Mutating a minibinder against a YraN family protein

A tryptophan near the target's N-terminus stood out in the binding site, its indole ring offering the starting design both a broad flat surface and a hydrogen bond. The target was a YraN family protein from Marinicella, possibly a single domain of it, and the binder was a helical miniprotein of 69 residues. All structures and effects described here came from prediction, and real binding may differ.

Target sequence: MGTIHRWLRDCLAQISSRWGRSAQDLSQWAITSGQQAERAAELYLRRQGLSTLERNFNTPMGEIDLIMRQGEHLVFIEVKYRQQTDWASALETVTWAKQQRIIKAAKQYLQRHRQHQVLACRFDVLGIDCVDGCNQFKWVQHAFE

Starting binder sequence: MTPEEAERREDELIELVERLPLTPEEAARAVGEFAEEVLERPPDPDDPNGRSLISAIFTLGFSALAELQ

Folding the sequences together gives this model.
């Protein structure tokens, strides 16, 4: 165990003491890890030239993680985050049922933002796989319709 | 630390750790330096950008510690 490991652990302990609260707070961090993945996805896509229109658009019929604009496209994005584990974890497409929920939410979004109806719509999936301690982004454009 | 600075530093941290091919030790040092900066110049505890930066430091730091074990 090197001196860098001890130093970083001490820094993180101090941060946890000041801004984290308890072991229960750390449990809530795990519950919100999807929000951290969505933020990372947003930052990645902004660097690819997209601009954010809305985050976490919720309706009774479905939810959309990110709604962005790329030129003349209105892009609805589902973010998937996976850590490498011992479990067999397929890089699965978004299920048909989930696709239908996203499509329904997109229709409601367009009803509320009629000026965006002139844009070509696209449904993307952004996968984030943790490989060797690094997040790898896999952007599947036009993943479903 | 101001809200604008916290947002910029978070973007820089994520880009540094996720886009560059760093060794586990280099990644840990990078995160540790951001952590020391936040400890020396704390963001406003009510600033959402500051909270986001601290969250990124903690999350990436925990990942870096796992790589070093």
């Amino acid at each position: 165990m090197g001196t860098i490991h001890r130093w970083l652990r001490d820094c993180l302990a101090q941060i946890s003491s000041r801004w984290g609260r308890s072991a229960q707070d750390l449990s809530q961090w795990a519950i919100t890890s999807g929000q951290q993945a969505e933020r990372a996805a947003e930052l990645y896509l902004r660097r690819q030239g997209l601009s954010t229109l809305e985050r976490n658009f919720n309706t009774p019929m479905g939810e959309i993680d990110l709604i962005m604009r790329q030129g003349e496209h209105l892009v609805f994005i589902e973010v998937k985050y996976r850590q490498q584990t011992d479990w067999a974890s397929a890089l699965e497409t978004v299920t048909w049922a989930k696709q239908q929920r996203i499509i329904k939410a997109a229709k409601q979004y367009l009803q509320r933002h009629r000026q965006h109806q002139v844009l070509a719509c696209r449904f993307d999936v952004l996968g984030i796989d943790c490989v060797d301690g690094c997040n790898q982004f896999k952007w599947v454009q036009h993943a479903f319709e | 630390m101001t809200p604008e600075e916290a947002e910029r530093r978070e973007d820089e941290l994520i880009e540094l750790v996720e886009r560059l091919p760093l060794t586990p030790e280099e990644a840990a040092r990078a995160v540790g330096e951001f952590a020391e900066e936040v400890l020396e110049r704390p963001p406003d505890p009510d600033d959402p950008n500051g909270r986001s930066l601290i969250s990124a430091i903690f999350t990436l730091g925990f990942s870096a510690l796992a790589e070093l074990q």

At the outset, binder helix 2 lay against target I4, W7, L8, Q14 and I15, with binder E36 hydrogen-bonded to W7. The following loop met target W19. Helix 3 ran from target W19, L26 and W29 to H5, L8 and R9, and helix 1 contributed a salt bridge from binder E10 to target R39. Each candidate was made from the working design, the best so far, and compared with it. Mutations always refer to the binder.

Candidate 1. A28L/E33R/E67Y was predicted to impair binding. Binder A28 had grazed target I4, W7 and L8, E33 had brushed target W7, and E67 had no consistent partner. The mutant could not be placed on the target with confidence, so its contacts were unknown and no single mutation could be blamed. The starting sequence remained the working design.

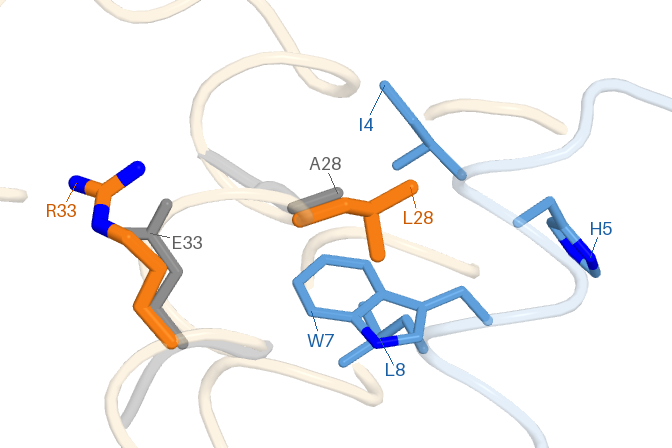
A28L and E33R, overlaid on the earlier pose near target I4, H5, W7 and L8, with old side chains gray, new ones orange and target residues blue. Here and below, any dashes link polar atoms that lie close in one sampled model; the discussion ignores those that don't recur across predictions.

Candidate 2. With E33Y, predicted binding was essentially unchanged. The tyrosine only skimmed target W7, as the glutamate had. Aromatic rings can stack on tryptophan, but this position seemed too peripheral to allow it, and the mutation was not kept.

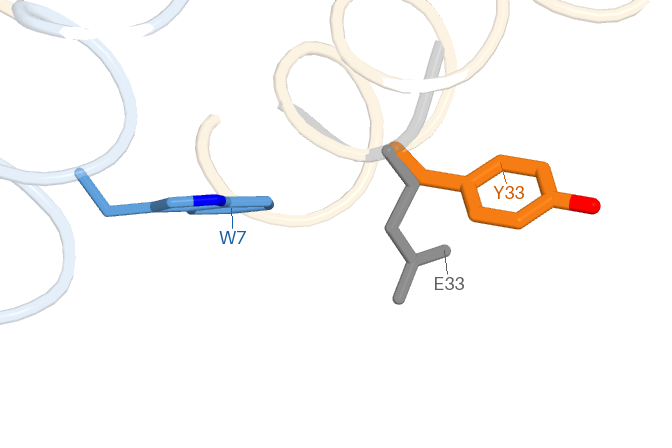
E33Y beside target W7, with the old binder overlaid on the new pose.

Candidate 3. S63V was predicted to improve binding. The serine in helix 3 had no regular contact, whereas valine rested against target Y44 and F137, aromatic residues that probably suited its nonpolar methyl groups. The pose also shifted, adding a backbone hydrogen bond between binder V17 and target R47, and bringing binder E36 against target C11 and binder F58 against target W29. This became the working design.

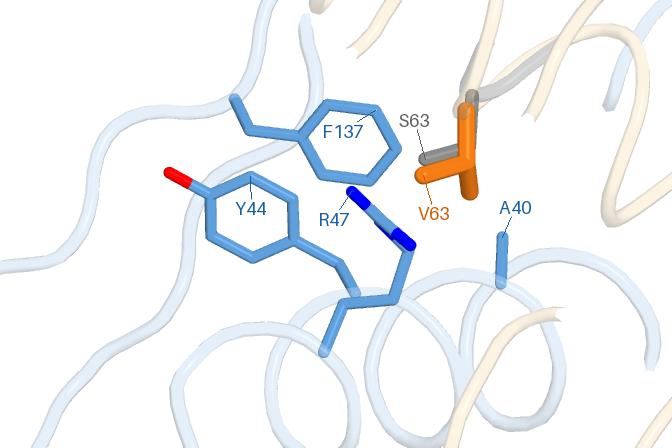
S63V with target A40, Y44, R47 and F137, the old binder overlaid on the new pose.

Candidate 4. The modelled interface improved with R51L/G61A/L65M. In helix 3, G61 had scarcely reached target L8 and L12, and alanine now nestled against both. M65 kept the leucine's contacts with target H5 and L8 and extended to R9. L51 lightly touched target W19 and W29, where the arginine had had no lasting partner. Binder V31 and E36 lost their packing against target L8 and C11, respectively. Fuller nonpolar packing and alanine's greater helix propensity were plausible causes, but the mutations were not tested apart. All three were carried forward.

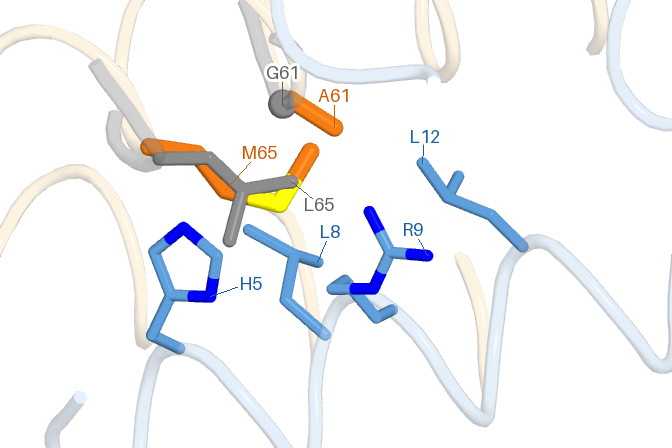
G61A and L65M with target H5, L8, R9 and L12.

Candidate 5. Predicted affinity was higher with A27F. The alanine in helix 2 had hardly reached target R47, but the phenylalanine lay against it, and binder V17 gained packing with target R46 and R47. An aromatic face is a good partner for arginine's flat, charged end and its aliphatic stem, which may explain the gain. F27 joined the working design.

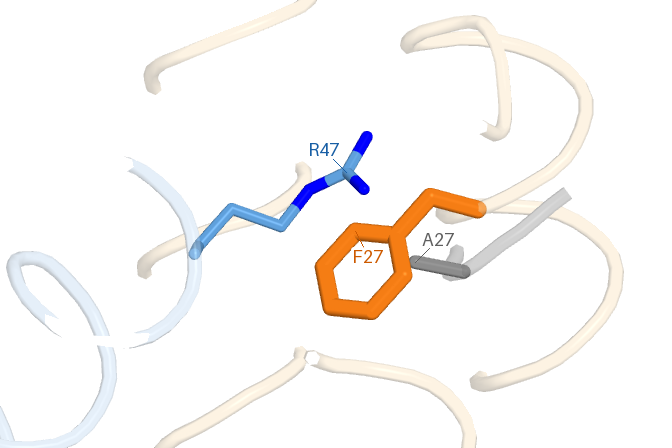
A27F beside target R47.

Candidate 6. V63T was predicted to boost binding. Valine had contacted target Y44 and F137; threonine kept Y44 and exchanged F137 for R47. Binder S55 gained a hydrogen bond to the backbone of target A30, and binder F62 settled against target L26 and S27, while binder A35 and A66 lost target C11 and F137, respectively. Threonine retains valine's branched shape but adds a hydroxyl, perhaps a better match for a partly polar spot, though the benefit could also have come from the contacts gained elsewhere. T63 was retained.

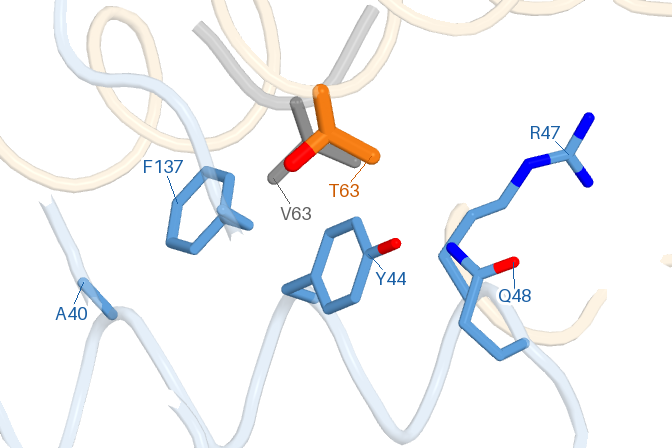
V63T with target A40, Y44, R47, Q48 and F137.

Candidate 7. P42Q made the modelled interface deteriorate sharply. The proline, in the loop after helix 2, had leaned on target R18, and the glutamine variant had no reliable placement. Proline restricts the backbone, so it may have held this loop in shape as well as supplying a contact. P42 stayed.

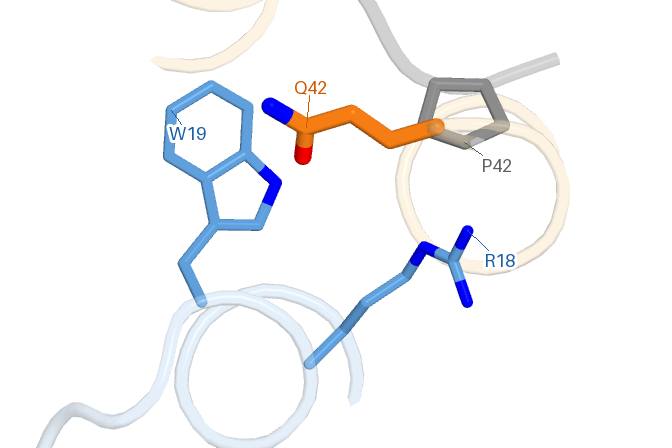
P42Q, overlaid on the earlier pose near target R18 and W19.

Candidate 8. Predicted affinity was much lower with F58W. The phenylalanine in helix 3 had sat among target L12, I15, L26 and W29. Tryptophan kept L12 and I15 and reached target S27, but lost L26 and W29. Binder S55 lost its hydrogen bond and binder F62 its contacts with target L26 and S27. The larger ring apparently fitted this hydrophobic pocket poorly, and new helix 2 contacts with target W7 and C11 did not compensate. The candidate was dropped.

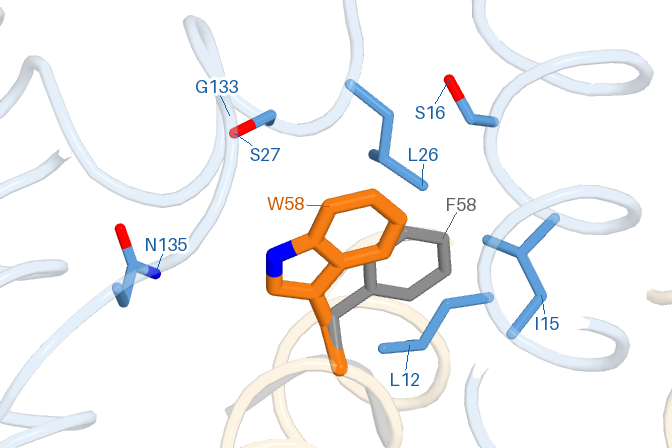
F58W with target L12, I15, L26 and S27.

Candidate 9. L22I was predicted to diminish binding greatly. This loop residue made a backbone hydrogen bond with target R47 both before and after, and binder A35 gained contact with target C11. The contacts did not explain the loss, although branching closer to the backbone might have strained the loop. Leucine was kept.

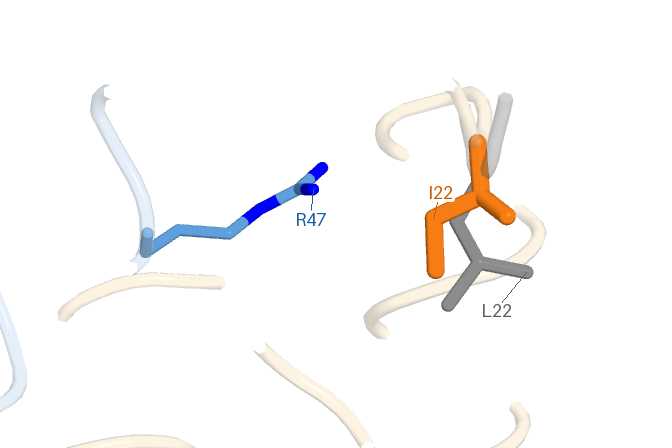
L22I beside target R47.

Candidate 10. With F58L, predicted binding was strongly reduced. Leucine still touched target L26 and W29 and added A30, but gave up L12 and I15. Together with F58W, this suggested that phenylalanine spanned both sides of the pocket in a way that neither a smaller nor a larger hydrophobic residue could. F58 remained.

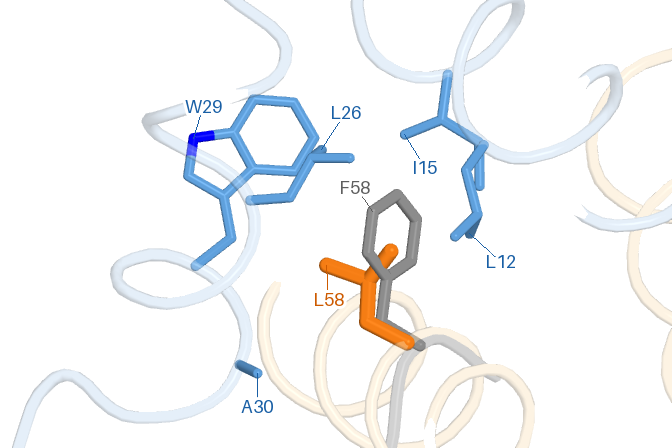
F58L with target L12, I15, L26, W29 and A30.

Candidate 11. L60E was predicted to impair binding severely. The leucine in helix 3 had rested on target L43, and with glutamate the complex could not be modelled confidently. Putting a charge against a nonpolar side chain costs it hydration, a likely reason for the result. The mutation was discarded.

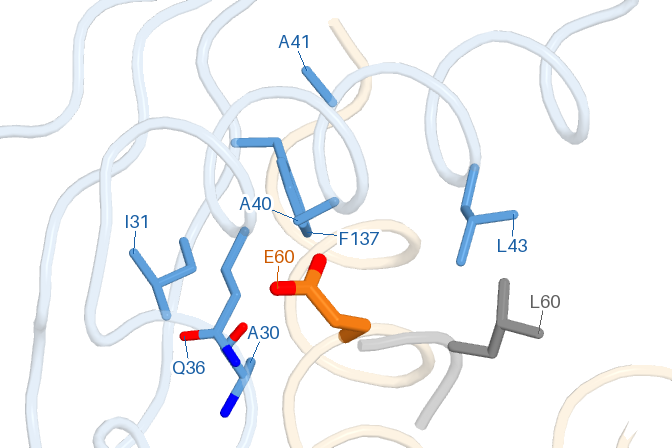
L60E, overlaid on the earlier pose near target Q36, A40, L43 and F137.

Candidate 12. The modelled interface deteriorated markedly with F62M. The phenylalanine in helix 3 had been surrounded by target L12, L26, S27, A30, C134 and N135, whereas methionine met only G133 and N135. Binder I14 lost target L43 and the hydrogen bond from binder S55 disappeared, though binder E33 gained target W7. A slim, flexible chain seemed unable to fill the space of the ring, and F62 was kept.

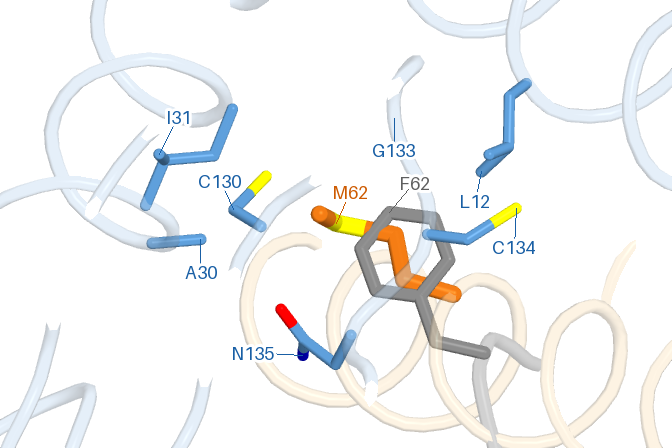
F62M with target L12, A30, G133, C134 and N135.

Candidate 13. L68Y gave a far lower predicted affinity. Near the end of helix 3, leucine had contacted target I4 and H5. Tyrosine held only H5, and binder F62 lost target L26. The longer, rigid side chain may have fitted badly here and disturbed the seating of the helix. It was not adopted.

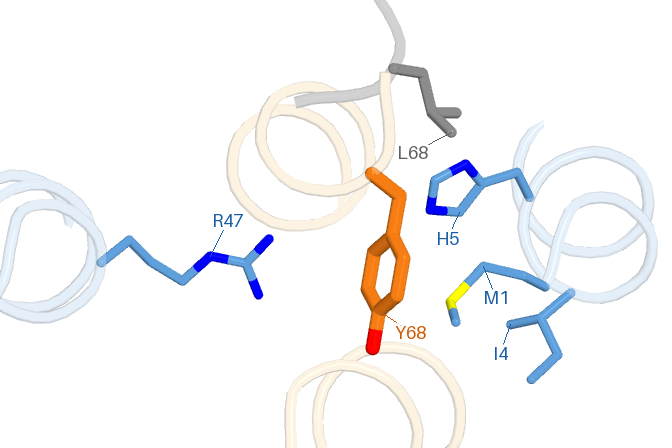
L68Y with target M1, I4, H5 and R47.

Candidate 14. Predicted binding was reduced by L39V. In helix 2, valine preserved the leucine's contacts with target Q14 and I15 and added C11, which binder A35 also reached. The longer contact list thus did not account for the result; valine's shorter reach or weaker helix preference might have. L39 stayed.

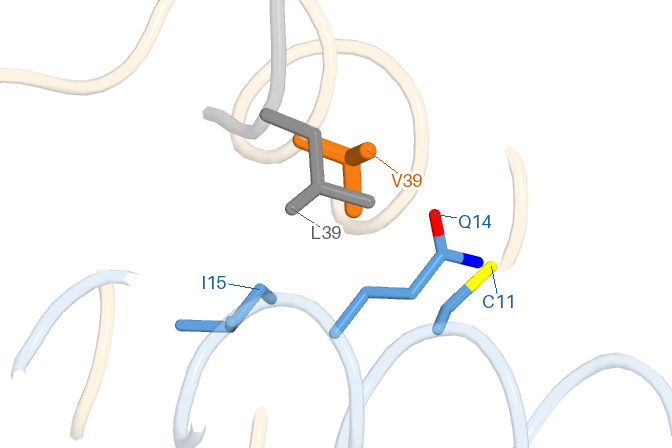
L39V with target C11, Q14 and I15.

Candidate 15. E25A was predicted to diminish binding substantially. The glutamate at the start of helix 2 had lain against target I4, which alanine only grazed. Glutamate's methylene groups can cover a hydrophobic neighbour while its charge stays in water, though this small loss may not explain so large a drop. The working design was unchanged.

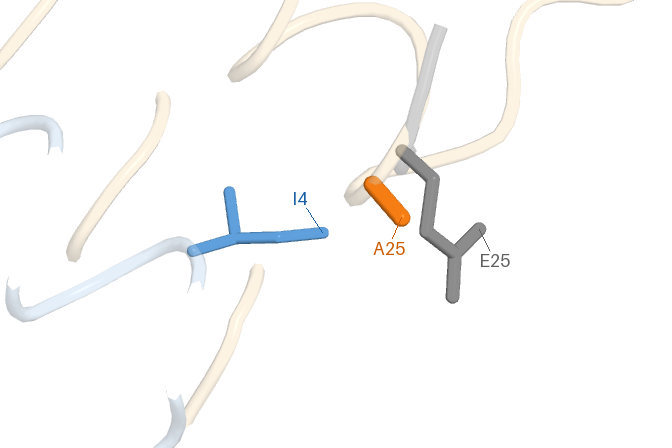
E25A beside target I4.

Candidate 16. With E67R, predicted affinity was far lower. Although unpartnered in the starting design, binder E67 by now lay against target R47 and formed a salt bridge with it. The arginine variant yielded no dependable pose. Replacing an attractive charge pair with two positive charges was the probable cause, and E67 was retained.

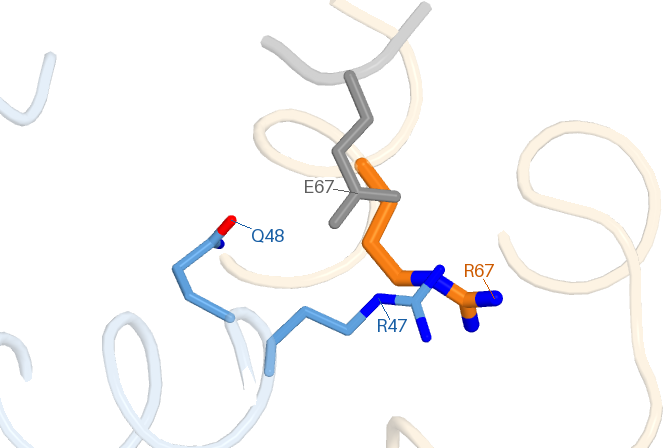
E67R, overlaid on the earlier pose near target R47 and Q48.

Candidate 17. F62Q was predicted to impair binding heavily. Glutamine hydrogen-bonded to target N135 and the backbone of G133, but lost all of the phenylalanine's packing. Binder I14 again left target L43, while helix 2 gained contacts with target W7 and C11. As with methionine, the result pointed to a need for the ring's nonpolar bulk, which hydrogen bonds did not replace. The candidate was set aside.

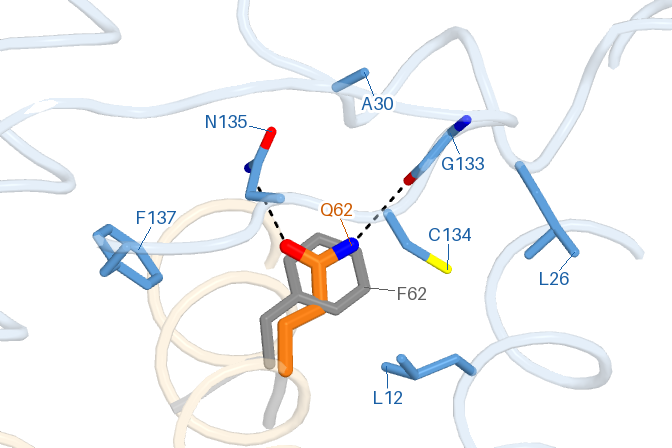
F62Q with target L12, L26, G133 and N135.

Candidate 18. Under F27D/F62Y/T63F, the modelled interface deteriorated greatly. Binder D27 replaced ring packing against target R47 with a salt bridge, and F63 kept target Y44 and R47 while adding F137. Y62, however, had no stable contact, and the backbone hydrogen bonds involving binder L22 and S55 were lost, although binder L39 gained target C11. The vacated pocket at position 62 was consistent with the other substitutions there, but the mutations could not be separated. None was kept.

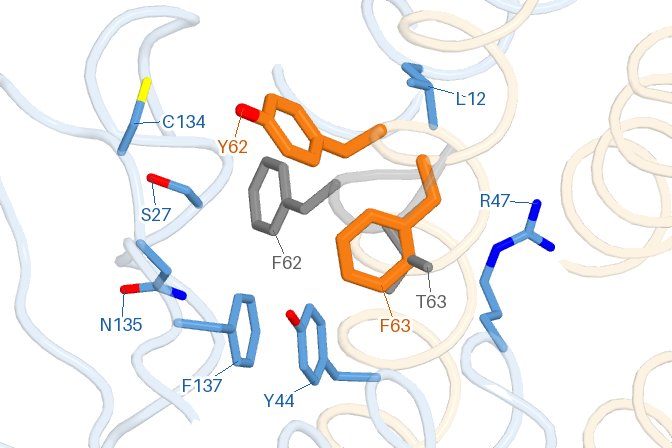
F62Y and T63F with target L12, Y44, R47, N135 and F137.

Candidate 19. E18Y/V31F/F58R strongly reduced predicted binding. Binder E18 in helix 1 had formed a salt bridge with target R46, V31 had brushed target L8, and F58 had filled its hydrophobic pocket. No trustworthy pose emerged for the mutant. Losing the charge pair, crowding position 31 or burying an arginine could each have contributed, and the candidate was rejected.

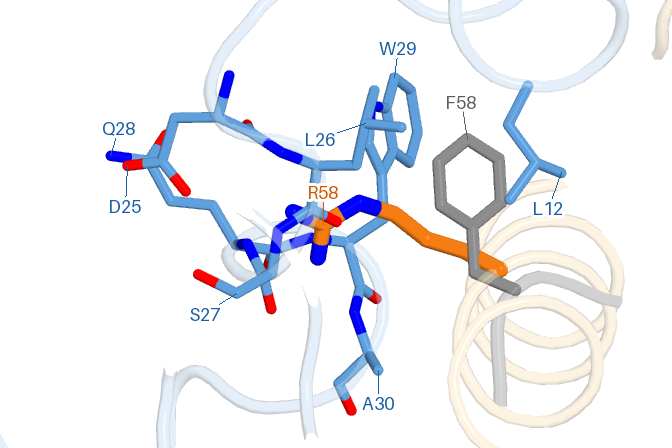
F58R, overlaid on the earlier pose near target L12, L26, W29 and A30.

The best design overall was candidate 6, which carried A27F/R51L/G61A/S63T/L65M relative to the start. Its predicted binding was greatly improved over the starting design, and its interface was modelled with confidence.

Final binder sequence: MTPEEAERREDELIELVERLPLTPEEFARAVGEFAEEVLERPPDPDDPNGLSLISAIFTLAFTAMAELQ

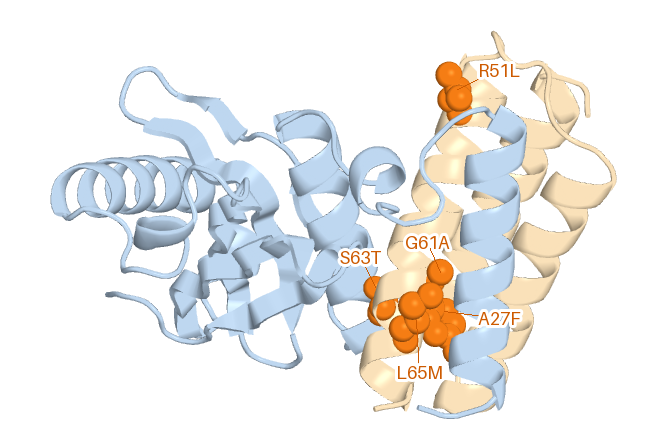
The final complex, with the target pale blue, the binder pale orange and side chains that differ from the start as orange spheres.

Against this target, the predictions favored a hydrophobic core on binder helix 3. Phenylalanine was preferred at 58, between target L12, I15, L26 and W29, and at 62, between target L12, L26, A30, C134 and N135. Around these, they favored binder L60 against target L43 and binder L68 against target I4 and H5. Binder A61 and M65 fitted along target L8, although their benefit was seen only jointly with L51.

Target R47 was the other focus. It was best served by an aromatic ring at binder 27, an acid at 67 and a small, branched threonine at 63 that also met target Y44. Binder E10 and E18 paired with target R39 and R46, and binder E36 with target W7, though none was tested alone.

The predictions argued against resizing either core phenylalanine or making it polar, placing a charge at binder 60 or a positive one at 67, and putting tyrosine at 68. They also favored leaving binder L22, E25, L39 and P42 intact, since even conservative changes could be costly and added contacts did not guarantee better predicted binding.